Client: The target is the bacterial RNA-binding protein KhpA.

Target sequence: MPETMTGELVEYLAKVLVDHPEAVSVTEEVHGDRVTVHLTVHEDDYGKVIGKGGRIATSLRTLAKVAAVREDVRVNVEIGH

Starting nanobody: QVQLVESGGGLVQAGGSLRLSCAASGITISGYSMAWYRQDPGKQRALVARIFRLGSTVYDDSVKGRFTISRDNAKNTVHLQMNSLKPEDTAVYYCNAATFFTGDNYWGQGTQVTVSS

A model of the two together, with the target as the first chain:
Amino acid sequence: MPETMTGELVEYLAKVLVDHPEAVSVTEEVHGDRVTVHLTVHEDDYGKVIGKGGRIATSLRTLAKVAAVREDVRVNVEIGH
Amino acid sequence: QVQLVESGGGLVQAGGSLRLSCAASGITISGYSMAWYRQDPGKQRALVARIFRLGSTVYDDSVKGRFTISRDNAKNTVHLQMNSLKPEDTAVYYCNAATFFTGDNYWGQGTQVTVSS
């Protein structure tokens, strides 16, 4: 369950993009000033969050950086298989 | 109405300690990312410490090991324990409460901390 604004944003956007929103899972690791957001989705939905040529994943990471500014943390988004 | 009221600031000699308190009303802080920011004259507010909803913390590098942020959701308060204070820590300190989806971003009035050499 996300505790950071970045984690909340990533969870919200992933649930909108996928066919199985109930399988979306976001977890967070906080180390120093860095937050790593781990996104997993239903195995059939990874293409929907990565997108052709990685375009969706790139957009998600860009938006996550914007949300991280609101909490003044540095963020990394990892999308798992 | 939402209020964040800071207290515990003041004048202290270098090497001393202060404990800042932030009492919230009009919100339940358990749903909020809570933070202390500082502001120097002519500059934007800068993050000092943040405590997330589940208790994870981040600190500015200049205060690590000296400052500790904590939250007490039952008392609706946040604290900043400031140890080994330096003249460079002199600033106005602000309490902040923020959420993502409702867009809440509340600030206290600020409390002055002055560290004399």
């Amino acid at each position: 369950m996300p505790e950071t604004m970045t984690g909340e944003l990533v969870e919200y956007l992933a649930k909108v993009l996928v066919d199985h929103p109930e399988a979306v899972s976001v977890t967070e690791e906080v180390h120093g000033d860095r937050v790593t957001v781990h996104l997993t989705v239903h195995e059939d939905d990874y293409g929907k969050v990565i997108g052709k040529g990685g375009r969706i994943a790139t957009s998600l990471r860009t938006l996550a950086k914007v949300a991280a500014v609101r909490e003044d943390v540095r963020v990394n988004v990892e999308i798992g298989h | 109405q939402v209020q964040l009221v800071e207290s515990g600031g003041g004048l202290v000699q270098a090497g001393g300690s202060l404990r800042l308190s932030c009492a919230a009303s009009g919100i339940t802080i358990s749903g909020y990312s809570m933070a202390w920011y500082r502001q120097d004259p002519g500059k934007q507010r800068a993050l000092v410490a943040r405590i997330f909803r589940l208790g994870s913390t981040v600190y500015d590098d200049s205060v690590k090991g000296r400052f500790t942020i904590s939250r007490d959701n039952a008392k609706n308060t946040v604290h900043l324990q400031m140890n080994s204070l330096k003249p460079e820590d002199t600033a106005v300190y602000y309490c902040n409460a923020a959420t993502f989806f409702t867009g809440d971003n509340y600030w206290g009035q600020g409390t002055q901390v002055t560290v004399s050499s």

Consultant: All structures and binding outcomes here are computer predictions, not measurements.

Client: Numbering sequentially along each chain, what does Arg50Asn in the nanobody's CDR2 do?

Consultant: Predicted binding is weaker, so the starting nanobody remains the template, the design that mutations are built on. Arg50 lies against target Glu71 and hydrogen bonds to its backbone. Asparagine may be too short to do the same, but this candidate has no reliable pose to confirm that.

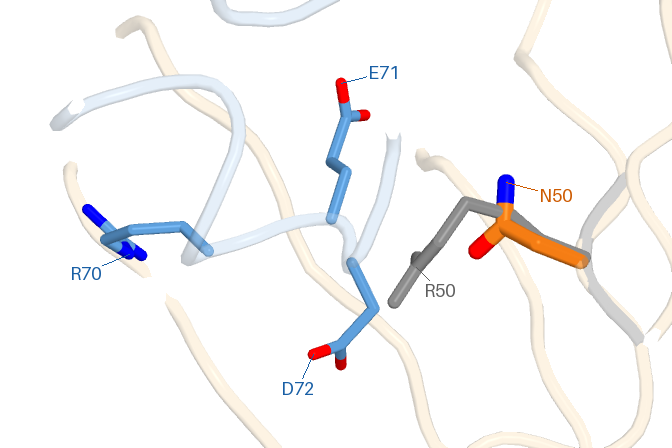
Arg50Asn laid onto the earlier pose near target Arg70, Glu71 and Asp72, with the old side chain gray, the new one orange and target residues blue. In every panel, a dashed line is a polar contact in that particular model; the text follows the consensus of the predictions, so the two can differ.

Client: What about Arg53Lys, also in CDR2?

Consultant: The modelled interface improves, and Lys53 enters the template. Like arginine, lysine rests against target Glu3 and forms a salt bridge with target Glu8, so either positive charge suits this acidic patch. A hydrogen bond to the backbone of target Pro2 disappears, and the contacts don't explain the gain.

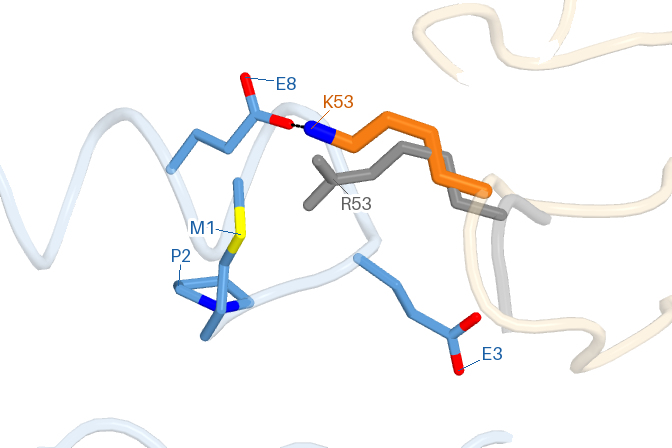
Arg53Lys beside target Met1, Pro2, Glu3 and Glu8.

Client: And Phe100Leu in CDR3?

Consultant: Predicted affinity rises sharply, and Leu100 is carried forward. Both side chains pack against Met5 and Leu9, hydrophobic residues on a target helix. Since the partners are unchanged, the smaller, more flexible leucine probably fits them better than a flat ring does.

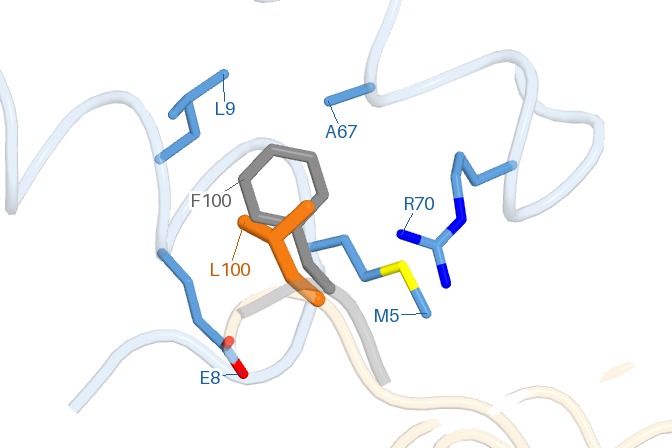
Phe100Leu among target residues including Met5, Glu8 and Leu9.

Client: How does Leu54Val in CDR2 fare?

Consultant: The predicted effect is negative, so Leu54 stays. Either residue touches target Glu3 and hydrogen bonds to it through the binder's backbone. The contacts offer no explanation, though valine branches right beside the backbone and might constrain this loop.

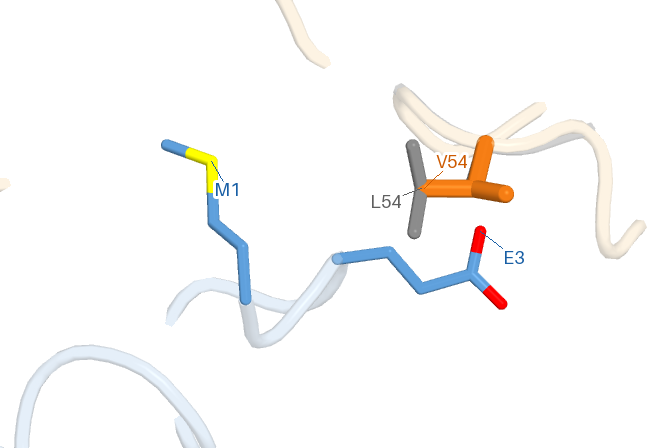
Leu54Val next to target Met1 and Glu3.

Client: What happens with Tyr59Gln in CDR2 and Asp104Glu in CDR3 together?

Consultant: Predicted binding is stronger, and the template takes both. Tyr59 has no consistent contact with the target, while Gln59 just grazes target Gly32. At binder position 104, both acidic side chains only brush target Arg70. Such faint contacts don't account for the gain, and neither mutation can be credited alone.

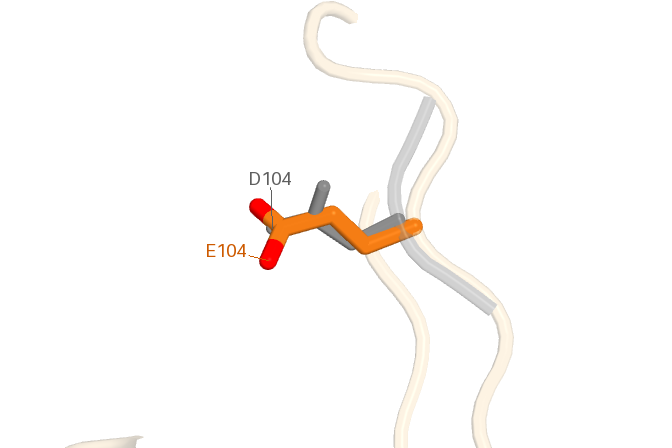
Asp104Glu, with no target residue near enough to be drawn.

Client: What does Arg50His do?

Consultant: The modelled interface deteriorates badly, and the template keeps Arg50. The candidate can't be placed on the target with confidence, so its contacts are unknown. Histidine is shorter than arginine and mostly uncharged, which plausibly makes it a poor partner for target Glu71.

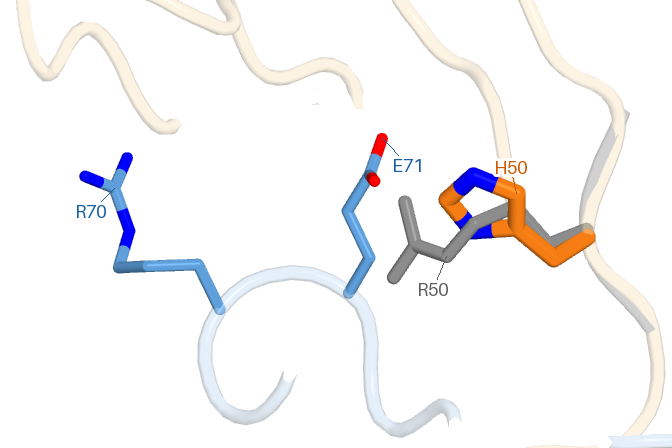
Arg50His laid onto the earlier pose, by target Arg70 and Glu71.

Client: And Arg50Lys combined with Glu104Thr?

Consultant: Predicted affinity falls steeply, so neither is adopted. Lys50 preserves arginine's packing and hydrogen bond with target Glu71, while Thr104 loses the faint touch on target Arg70. Elsewhere, binder Phe52 separates from target Glu71, and binder Phe101 from target Glu8 and Tyr12. That lost aromatic packing may explain the drop, but either mutation, or both, could be responsible.

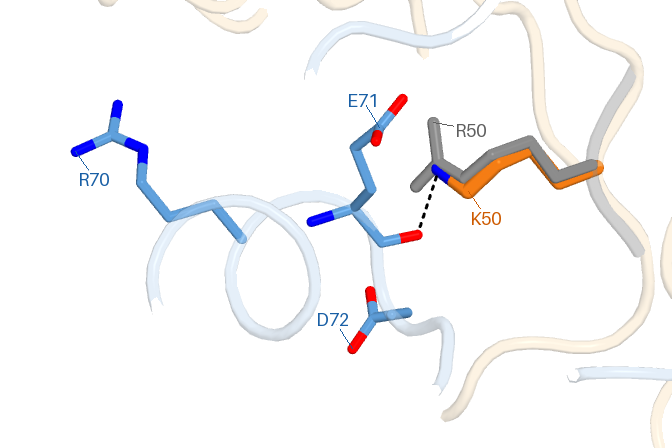
Arg50Lys with target Arg70, Glu71 and Asp72.

Client: How about Phe101Leu in CDR3?

Consultant: Predicted binding is much weaker, and Phe101 stays. Its ring spans Glu8, Leu9 and Tyr12 on the target helix, whereas leucine holds only Tyr12. Binder Leu100 picks up packing against target Arg70, but that doesn't compensate. This stretch of helix seems to need the breadth of an aromatic ring.

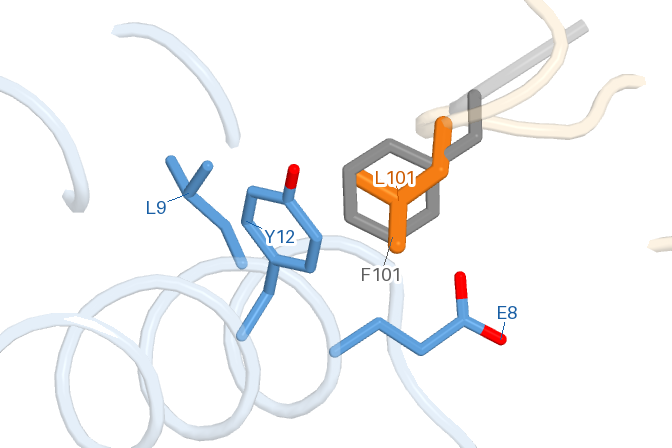
Phe101Leu facing target Glu8, Leu9 and Tyr12.

Client: What comes of Leu54Ala?

Consultant: Predicted affinity is about level, so the template stands. Alanine keeps both the backbone hydrogen bond and the packing with target Glu3, although Tyr37 in the binder's framework stops packing against target Asp72. A large side chain appears unnecessary at position 54.

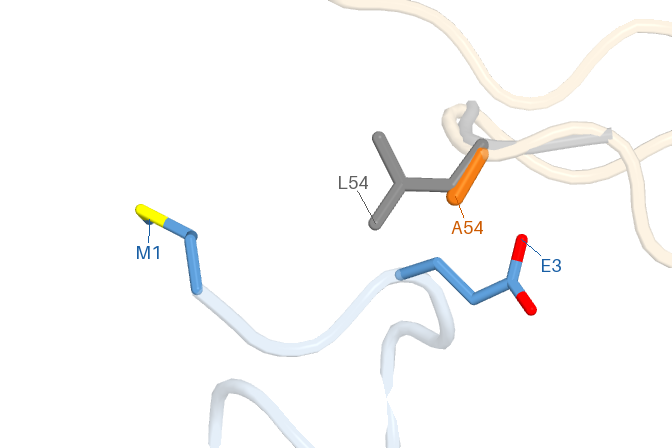
Leu54Ala near target Met1 and Glu3.

Client: And the candidate with Thr57Ile in CDR2 plus Thr99Leu in CDR3?

Consultant: The modelled interface deteriorates, and both threonines remain. Binder residue 57 only skims target Val30 and Gly32 either way. Thr99 makes a backbone hydrogen bond to target Arg70, which Leu99 trades for a glancing contact with target Met5. Binder Phe52 also loses its packing against target Val30. A new side chain can break a backbone bond by shifting the loop, which may happen here, but the two mutations' effects can't be separated.

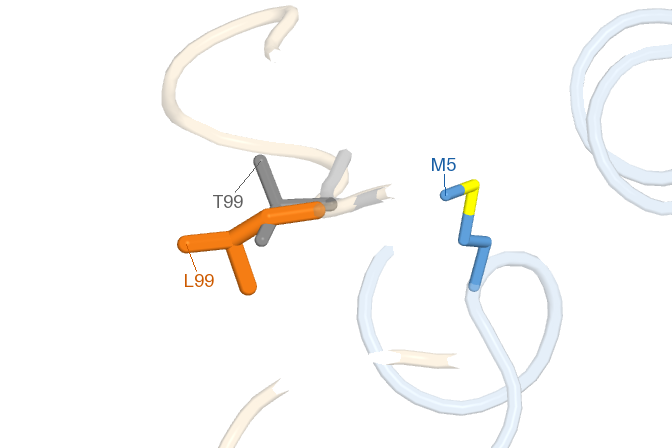
Thr99Leu shown with target Met5.

Client: What is the effect of Leu100Val?

Consultant: The predicted effect is strongly negative, so Leu100 is retained. Valine still meets target Met5 but lies against target Glu8 instead of Leu9. Being one carbon shorter, it probably can't bridge the two hydrophobic residues as leucine does.

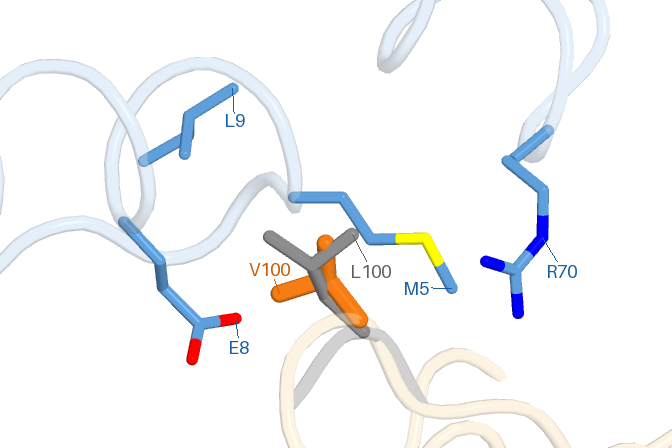
Leu100Val amid target Met5, Glu8, Leu9 and Arg70.

Client: What about Phe101Glu?

Consultant: Predicted affinity falls a long way, and the template is unchanged. No trustworthy pose emerges, so the reason is an inference: glutamate removes the ring that covers target Leu9 and Tyr12, and would bring a negative charge close to target Glu8.

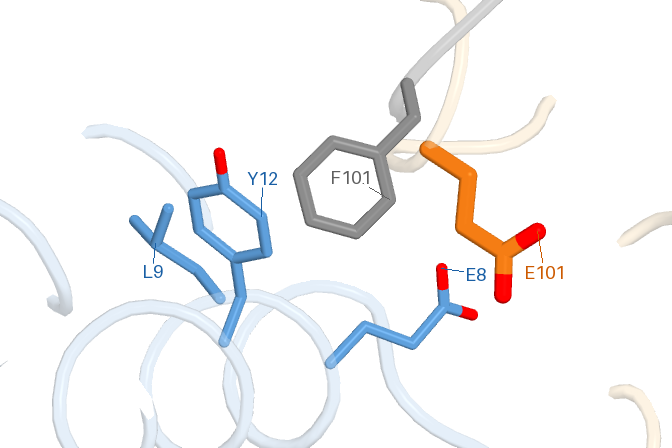
Phe101Glu laid onto the earlier pose, alongside target Glu8, Leu9 and Tyr12.

Client: How does Glu104Phe turn out?

Consultant: Predicted binding is far weaker, so Glu104 stays. Both residues make only marginal contact with target Arg70, but the interface rearranges. Binder Ser33 gains packing against target Glu71, binder Leu100 meets target Glu8, and binder Thr102 forms a backbone hydrogen bond to target Arg70. Meanwhile, binder Val58 leaves target Val73, and binder Phe101 leaves target Glu8 and Tyr12. The losses apparently outweigh the gains, suggesting that a peripheral residue can affect how CDR3 sits.

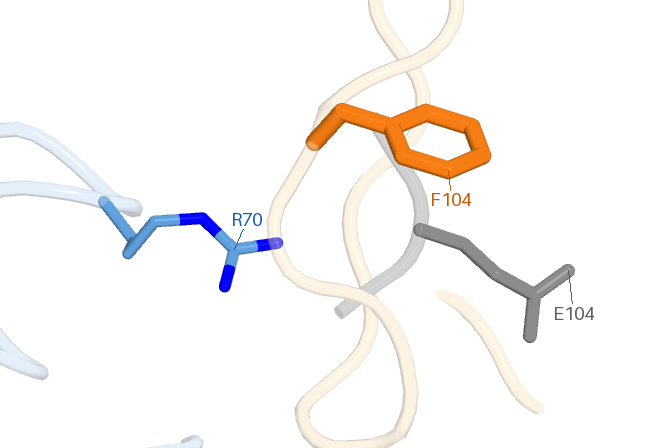
Glu104Phe near target Arg70, with the old binder laid onto the new pose.

Client: And Gly55Ser in CDR2?

Consultant: The predicted effect is neutral, and the template keeps glycine. Both residues hydrogen bond to target Glu3 through their backbone, and serine's hydroxyl adds no new contact.

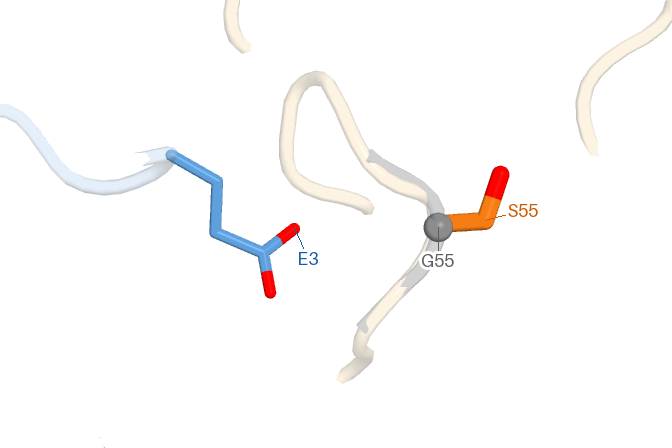
Gly55Ser beside target Glu3.

Client: What does Leu100Ile give?

Consultant: Predicted affinity falls, though less than with valine, and leucine remains. Isoleucine likewise keeps target Met5 and exchanges target Leu9 for Glu8. It is the same size as leucine, so shape seems to matter: branching next to the backbone may keep both substitutes from reaching target Leu9.

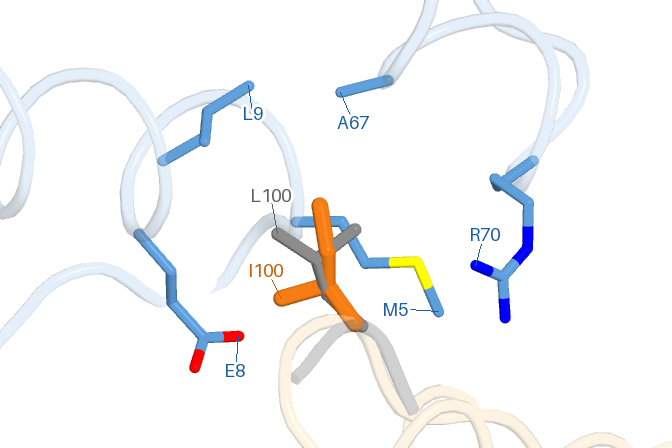
Leu100Ile with target residues including Met5, Glu8 and Leu9.

Client: What happens with Leu54Arg?

Consultant: Predicted binding is essentially unchanged, so Leu54 stays. Arginine preserves the contacts with target Glu3, and adds a hydrogen bond to the backbone of target Met1 and a salt bridge with target Glu28. These may merely repay the cost of immobilizing a flexible, charged side chain and stripping water from it.

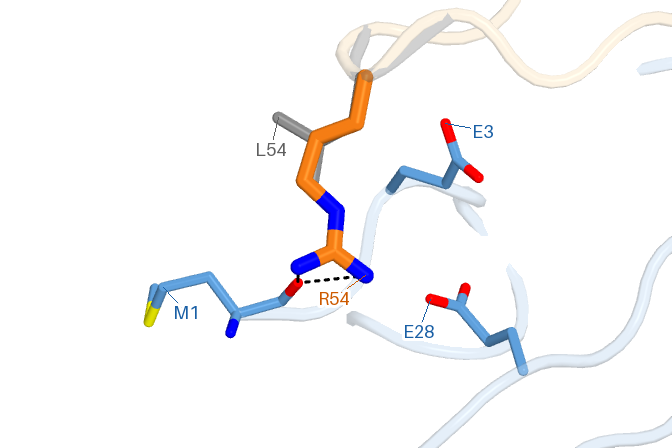
Leu54Arg near target Met1, Glu3 and Glu28.

Client: Which design is best overall?

Consultant: The template carrying Arg53Lys, Tyr59Gln, Phe100Leu and Asp104Glu. Its predicted binding is much stronger than the starting nanobody's, and its interface is modelled with moderate confidence.

Final sequence: QVQLVESGGGLVQAGGSLRLSCAASGITISGYSMAWYRQDPGKQRALVARIFKLGSTVQDDSVKGRFTISRDNAKNTVHLQMNSLKPEDTAVYYCNAATLFTGENYWGQGTQVTVSS

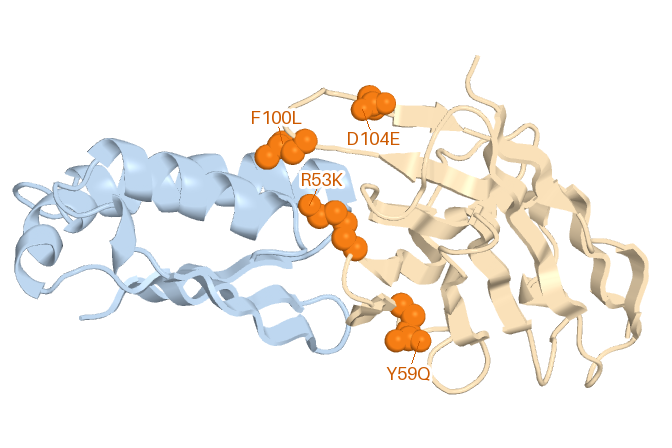
The whole final complex, with the target pale blue, the binder pale orange and side chains that differ from the start as orange spheres.

Client: So what does this target want from a binder?

Consultant: The predictions favor hydrophobic CDR3 side chains shaped to the target helix: leucine at 100 against target Met5 and Leu9, and phenylalanine at 101 across target Glu8, Leu9 and Tyr12. In CDR2 they favor positive charges facing acidic residues, with arginine at 50 for target Glu71 and lysine at 53 for target Glu8. Binder Gln59 and Glu104 are favored as a pair.

Binder positions 54 and 55 hold target Glu3 through their backbone and tolerate some variation, while the backbone of binder Thr99 holds target Arg70. Binder Ser33, Tyr37, Leu47, Phe52, Ser56 and Val58 complete the interface, though no candidate tests them.

The predictions argue against asparagine or histidine at 50, valine at 54, valine or isoleucine at 100, leucine or glutamate at 101, and phenylalanine at 104. Overall, they reward a close fit to the helix more than extra polar bonds at position 54.